# Redesigning a nanobody against a YlbF/YmcA protein

The target is the YlbF/YmcA protein of Seinonella peptonophila, annotated as "control of competence regulator ComK"; this sequence may represent one domain.

Target sequence: MKSITLRITGDQERIAFQCLHLRKESLEVKLKEKSAAHQSMIRYEIKLINQLLIQLMGSEAQYDPMLL

Starting nanobody: EVQLLESGGGLVQAGDSLRLSCAASGRTDSVKTMGWFRQAPGKEREFVAAILLKFEVPYYADSVKGRFTISRDNAKNTVYLQMNSLKPEDTAIYYCAASEQYNEDTVKQESTFDYWGQGTQVTVSS

Co-folded model of the target and the binder:
């Protein structure tokens, strides 16, 4: 498994969070419109986004463990 | 501890606008999320809007999306709720709430908020 570490500033953190959040909201709308097969792929992408958002929030994140 | 003080409630007519304010004082550096809940007579308190302060990301209940805007003051731990196109069903006591954590996916759950204001009445007549 390969991992990377990013060094980002406060503005970059805010922008990254906002972009991921917007993508997640768009995907949640698509979930309501798509077939079961497409929904599975969309749910997987949302799960990955949640993992990134939780990392951006750090130790102060309040989240449902089932999102992981 | 953190204290929350709401202001800006009142009586308005349907279609009017109103802006609520919530000022946080005390240990405000620990506050990460601020938001608004409301309770109409005979109903359970429901989520209205919240904002993740650092990330400036807002969340809205479906019933207010497009009509209400939550925002923050850059220099202070103060949030605003701009309420446009008000309807009689928006009539409620509006409560400011705050959390020491980022309530991203749990923002609609009032149990995840640590501090609460005393509420301000908003009444929308037809």
């Amino acid at each position: 498994m390969k991992s990377i570490t990013l060094r980002i500033t406060g503005d970059q953190e805010r922008i990254a969070f906002q972009c991921l959040h917007l993508r997640k909201e768009s995907l949640e709308v698509k979930l309501k419109e798509k077939s079961a097969a497409h929904q599975s792929m969309i749910r997987y992408e949302i799960k990955l986004i949640n993992q990134l958002l939780i990392q951006l929030m750090g130790s102060e994140a309040q989240y449902d463990p089932m999102l992981l | 501890e953190v204290q929350l003080l709401e202001s800006g409630g009142g009586l308005v007519q349907a279609g009017d606008s109103l802006r609520l304010s919530c000022a946080a004082s005390g240990r405000t550096d620990s506050v990460k999320t601020m938001g608004w809940f409301r309770q109409a007579p005979g109903k359970e308190r429901e989520f209205v809007a919240a904002i993740l302060l650092k990330f400036e990301v807002p969340y809205y209940a479906d019933s207010v999306k497009g009509r209400f805007t939550i925002s923050r003051d850059n220099a202070k731990n103060t949030v605003y709720l701009q309420m446009n196109s008000l309807k009689p069903e928006d009539t409620a006591i509006y409560y400011c709430a705050a959390s020491e954590q980022y309530n991203e996916d749990t923002v609609k759950q009032e149990s995840t908020f640590d501090y609460w204001g005393q509420g301000t009445q908003v009444t929308v007549s037809s």

The target's site spans helical residues from E13 to K24 and from N50 to M57, then a largely loop-like stretch from E60 to L68. Numbering is sequential along each chain, and every substitution belongs to the nanobody. The parent sequence is the best design so far. However plausible, all structures and binding outcomes here are computed, not measured.

## Trial 1: K54Y, E56R, Q101S

Problem: Would this variant be preferred over the starting nanobody?

Solution: No, the original is predicted to bind better. Y54 gives up a salt bridge to target E13, and R56 probably repels target R14. S101 loses contact, and the pose shifts.

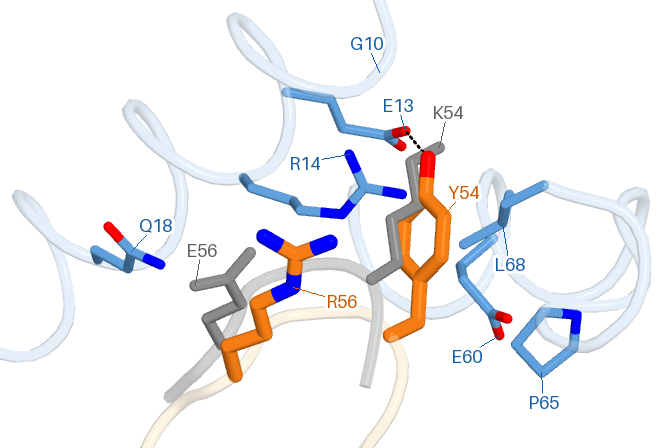
K54Y and E56R, with old side chains gray and new ones orange, near target E13 and R14 in blue. Each close-up shows one of several predicted models, with close polar atoms joined by dashes; the text goes by what most predictions agree on, which may be fewer bonds.

## Trial 2: F55Y, N103G, E104L

Problem: Do these substitutions undermine what the parent sequence does well?

Solution: No, predicted binding improves, and all three carry forward. L104 trades a salt bridge with target K24 for packing against target N50, L53, I54, Y63 and L67, plus a backbone hydrogen bond to target Q62. This largely hydrophobic patch plausibly suits leucine, but Y55 also adds hydrogen bonds to target E13 and L56, so credit remains uncertain.

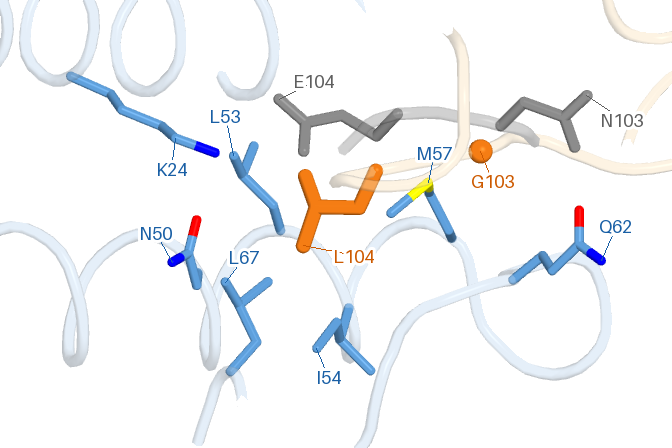
E104L and N103G near target K24, L53, I54 and Q62.

## Trial 3: Y55W, D105S, T106I

Problem: Does binding get worse or better?

Solution: Worse, the prediction suggests. W55, S105 and I106 lose hydrogen bonds to the target backbone at L56, D64 and Q62, respectively. Broader packing by tryptophan apparently cannot compensate.

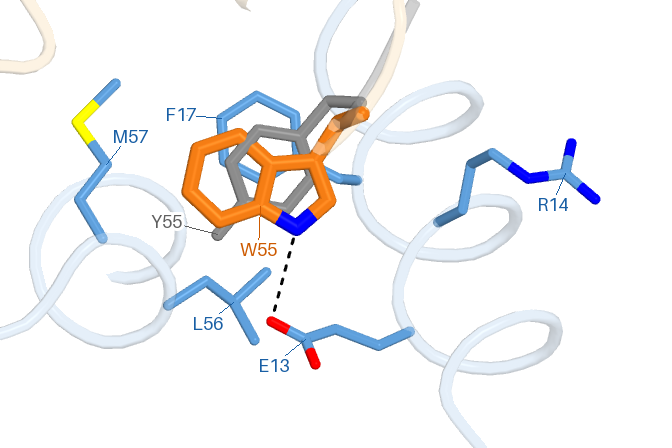
Y55W near target E13, F17 and L56.

## Trial 4: G103N, L104E, T106G, T112V

Problem: Would this variant be preferred for engaging the target?

Solution: No, the parent sequence has far better predicted binding. Charged E104 leaves the hydrophobic patch for target H21 and K24, while G106 and V112 lose hydrogen bonds to target Q62.

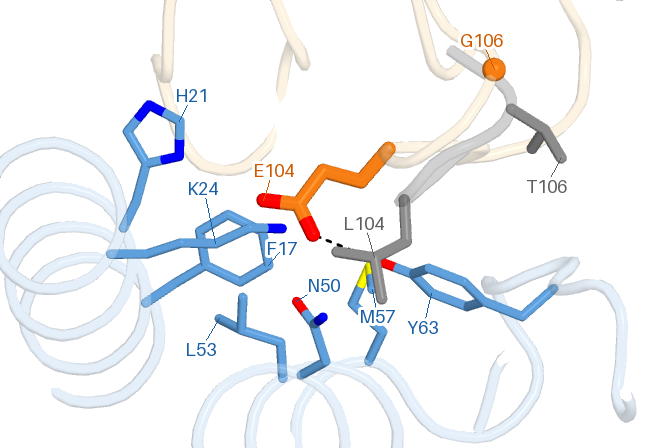
L104E and T106G near target H21, K24 and Y63.

## Trial 5: Y55I, Y59K, L104D

Problem: Does this combination undermine the interface?

Solution: Yes, predicted binding falls sharply. No reliable pose emerges to explain why, though placing aspartate's charge against target L53 and I54 could be costly.

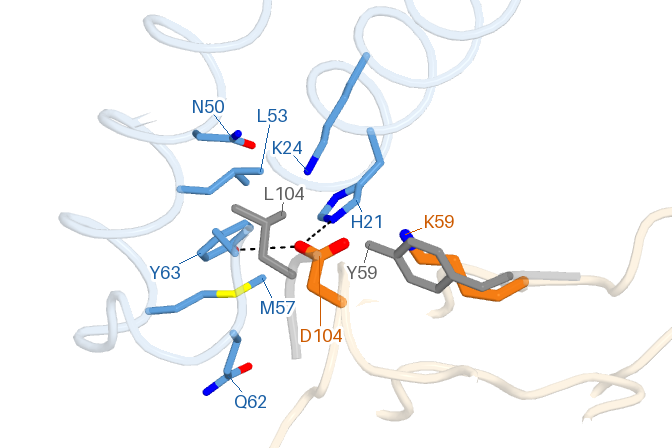
L104D and Y59K near target H21, L53 and M57.

## Trial 6: Y102W, L104F, T112S

Problem: Is binding better or worse here?

Solution: Worse, as modelled. W102 loses a backbone hydrogen bond to target E60, F104 loses one to target Q62, and S112 disengages. Bulkier side chains may disturb the backbone pairing.

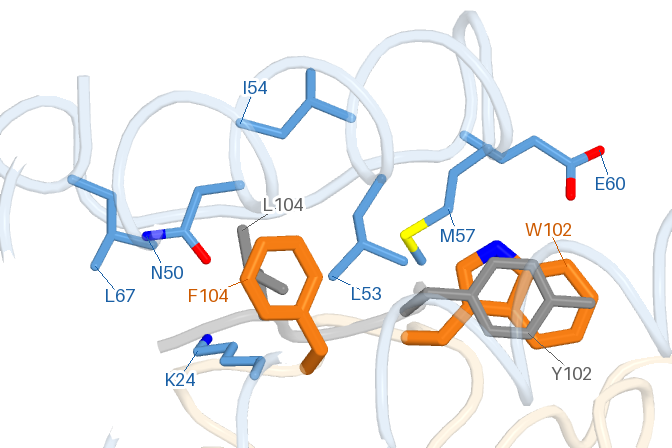
L104F and Y102W near target L53, M57 and E60.

## Trial 7: Y55F, S99N, Q101G

Problem: Would this design be favored over the parent sequence?

Solution: Yes, it is predicted to bind better and becomes the parent sequence. N99 gains a hydrogen bond to target Q62, perhaps because asparagine reaches farther than serine. G101 sheds packing there, and F55 gives up the hydroxyl's bonds to target E13 and L56, which appear dispensable in this combination.

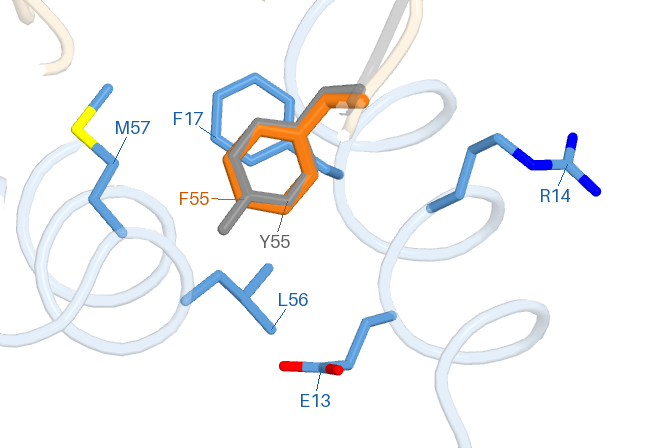
Y55F near target E13, F17 and L56.

## Trial 8: L52Y, Y59F, G103N, D105Q

Problem: Do these substitutions erode the parent sequence's strengths?

Solution: No, they are predicted to build on them, and all four are kept. Y52 reaches target M57, F59 stays against target H21, and N103 meets target Q62. Q105 hydrogen-bonds to the backbone of target D64 without bringing a negative charge near it. Nanobody E56 also gains a salt bridge to target R14.

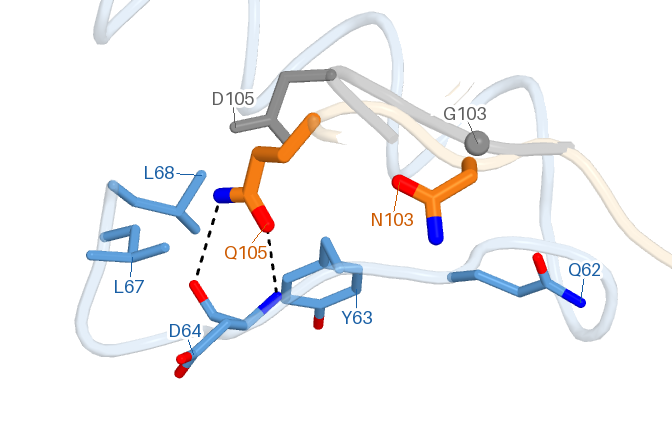
D105Q and G103N near target Q62, Y63 and D64.

## Trial 9: K32N, E56Q, L104H

Problem: Which way does binding move?

Solution: It is expected to be much worse. The pose is uncertain, but neutral Q56 cannot form a salt bridge with target R14, and polar H104 probably suits the hydrophobic patch poorly.

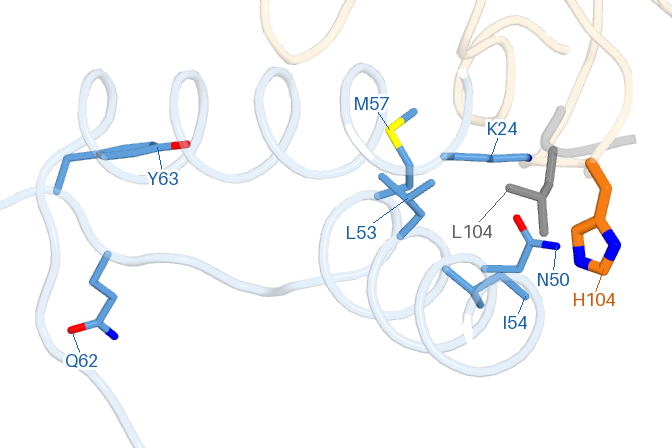
L104H near target L53, I54 and Y63.

## Trial 10: F55M, E56S, N99Y, N103H

Problem: Would this variant be the better choice?

Solution: No, its computed binding is far weaker. M55 loses contact with target M57, and S56 forfeits the salt bridge to target R14. Y99 and H103 still engage target Q62, suggesting that the damage lies in CDR2.

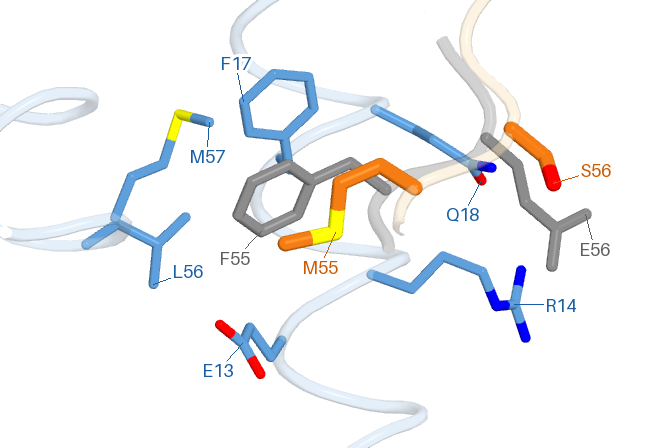
F55M and E56S near target R14, F17 and M57.

## Trial 11: Y52E, E56Q, Y102D, N103G

Problem: Does this set undermine the existing fit?

Solution: Yes, severely, by prediction. No dependable pose is found. Two nanobody tyrosines that covered target M57 become acids, presumably poor partners for methionine and for nearby target E60.

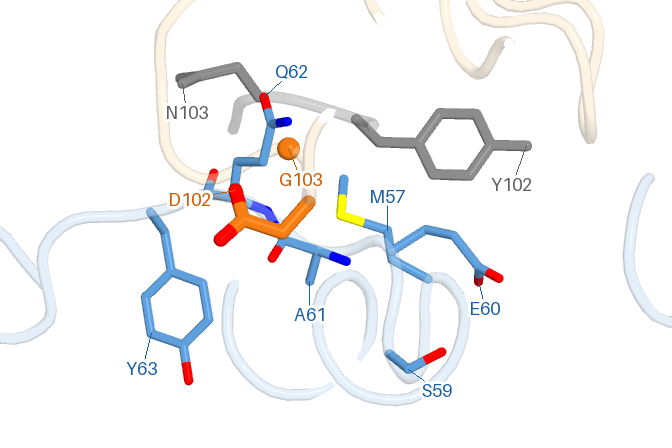
Y102D and N103G, laid onto the parent sequence's pose, near target M57, E60 and Q62.

## Trial 12: F55I, N99D, E100Y, L104I

Problem: Does binding weaken or strengthen?

Solution: It weakens greatly in the model. I55 loses target M57, D99 loses the hydrogen bond to target Q62, and Y100 finds no lasting partner. I104 retains the hydrophobic patch, so the cause may lie elsewhere.

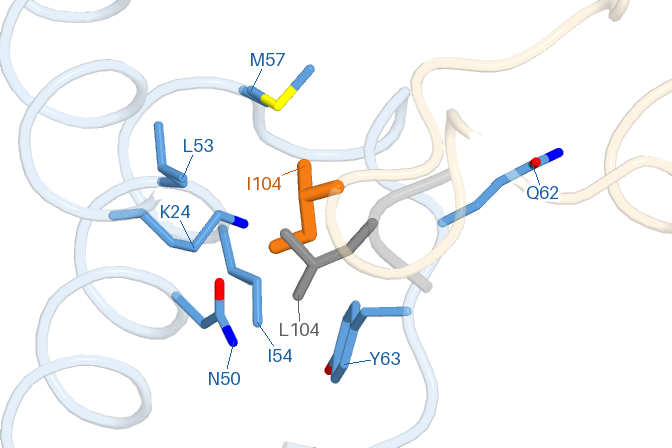
L104I near target L53, I54 and M57.

## Trial 13: F55R, F59Y, Y102D

Problem: Would the target prefer this variant?

Solution: No, predictions strongly favor the parent sequence. The variant cannot be placed reliably, but charges replacing the rings against target F17 and M57 are plausible culprits.

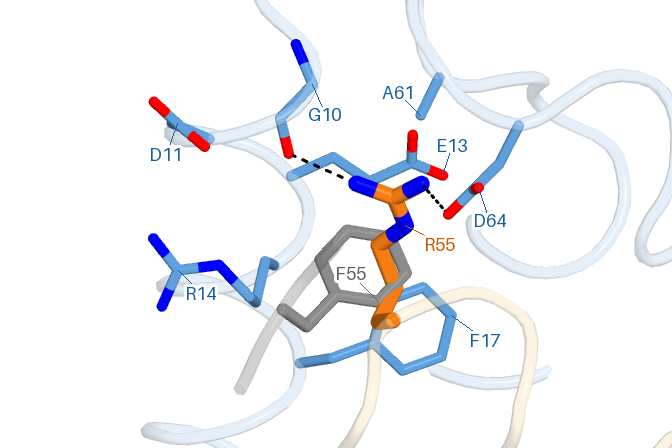
F55R near target E13, R14 and F17.

## Trial 14: Y52D, F55H, F59I, Q105F

Problem: Do these substitutions compromise binding?

Solution: Yes, predicted binding drops steeply, and the new contacts are unresolved. Polar replacements at 52 and 55 may suit target F17 poorly, while F105 lacks glutamine's hydrogen-bonding amide.

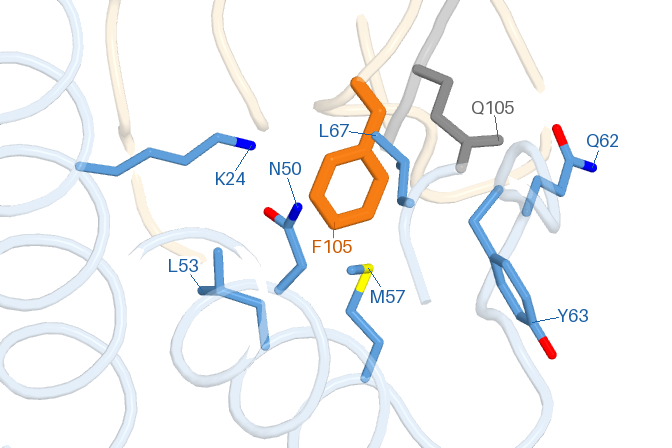
Q105F near target Q62, Y63 and L67.

## Trial 15: F55L, P58N, G101A, T112Q

Problem: Should we expect better or worse binding?

Solution: Much worse, the model suggests. L55 keeps target F17 and M57 but loses target E13, and nanobody E56 loses its salt bridge. A hydrogen bond from Q112 to target Q62 apparently cannot make up the difference.

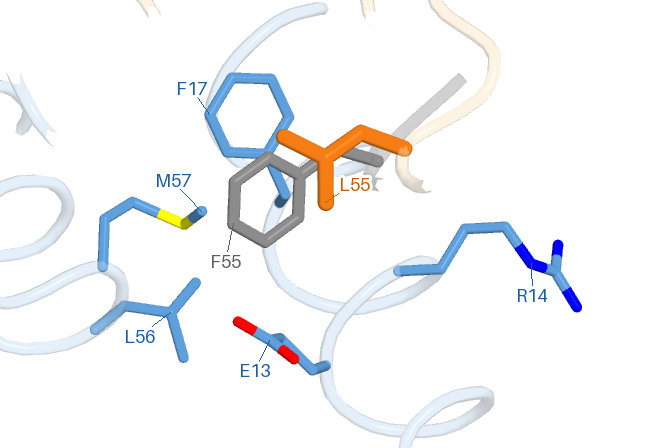
F55L near target E13, F17 and M57.

## Trial 16: K32R, E56R, Q105M

Problem: Would this variant outperform the parent sequence?

Solution: No, it is predicted to bind less well. R32 gains a salt bridge to target E60, but R56 puts positive charge beside target R14, and M105 loses the hydrogen bond to target D64.

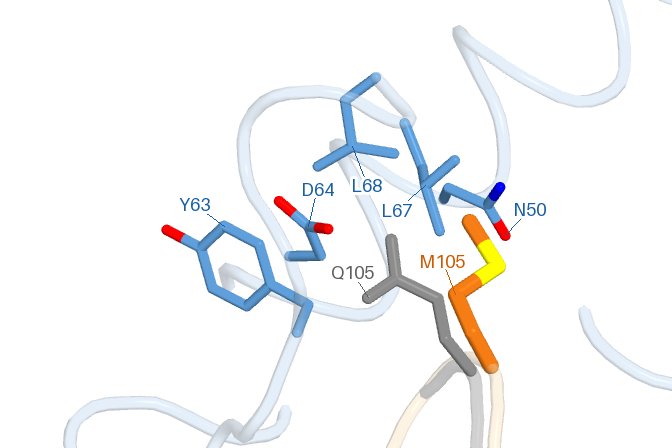
Q105M near target Y63, D64 and L67.

## Trial 17: K54H, P58Y, L104S

Problem: Does this trio undercut the parent sequence?

Solution: Yes, computed binding is far poorer. With no trustworthy pose, we can only infer that S104 is too small and polar for the hydrophobic patch, and that H54 weakens the attraction to target E13.

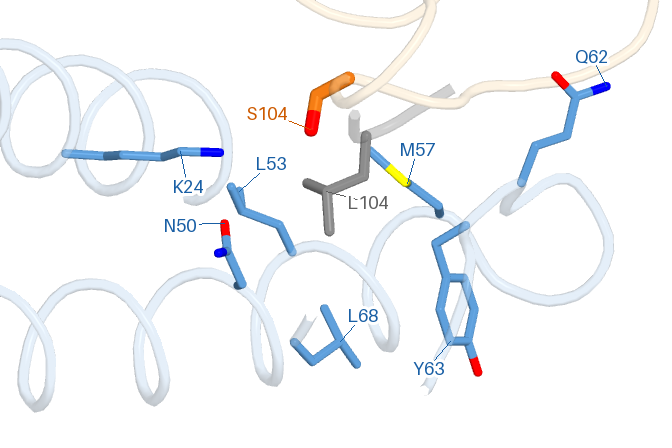
L104S near target N50, L53 and Y63.

## Trial 18: F55L, Y102W, L104M

Problem: Does binding improve or decline?

Solution: A large decline is predicted, and no settled contacts explain it. All three positions stay hydrophobic, which suggests that shape matters too.

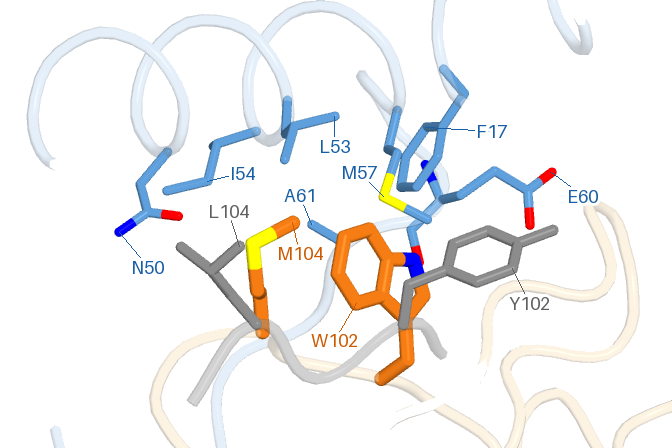
L104M and Y102W near target L53, M57 and E60.

## What this target wants from a binder

The best design comes from trial 8 and is predicted to bind far better than the start. It carries L52Y, Y59F, S99N, Q101G, E104L and D105Q.

Final nanobody: EVQLLESGGGLVQAGDSLRLSCAASGRTDSVKTMGWFRQAPGKEREFVAAIYLKFEVPFYADSVKGRFTISRDNAKNTVYLQMNSLKPEDTAIYYCAANEGYNLQTVKQESTFDYWGQGTQVTVSS

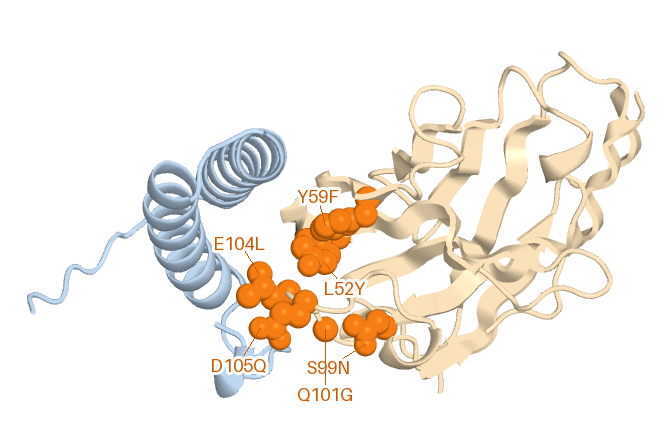
The final complex, with the target pale blue, the nanobody pale orange and side chains differing from the start as orange spheres.

In CDR3, the predictions favor leucine at 104 against target L53, I54 and Y63, and tyrosine at 102, whose backbone pairs with target E60 and Q62. Neutral amides at 99 and 105 add hydrogen bonds to the same target loop.

In CDR2, they favor tyrosine at 52 and phenylalanine at 55 over target F17 and M57. Complementary charges flank these rings: nanobody K54 meets target E13, and nanobody E56 meets target R14.

The predictions disfavor polar or charged residues at 104, arginine at 56, aspartate or tryptophan at 102, and nonaromatic residues at 55. Because every trial combines substitutions, each preference remains an inference.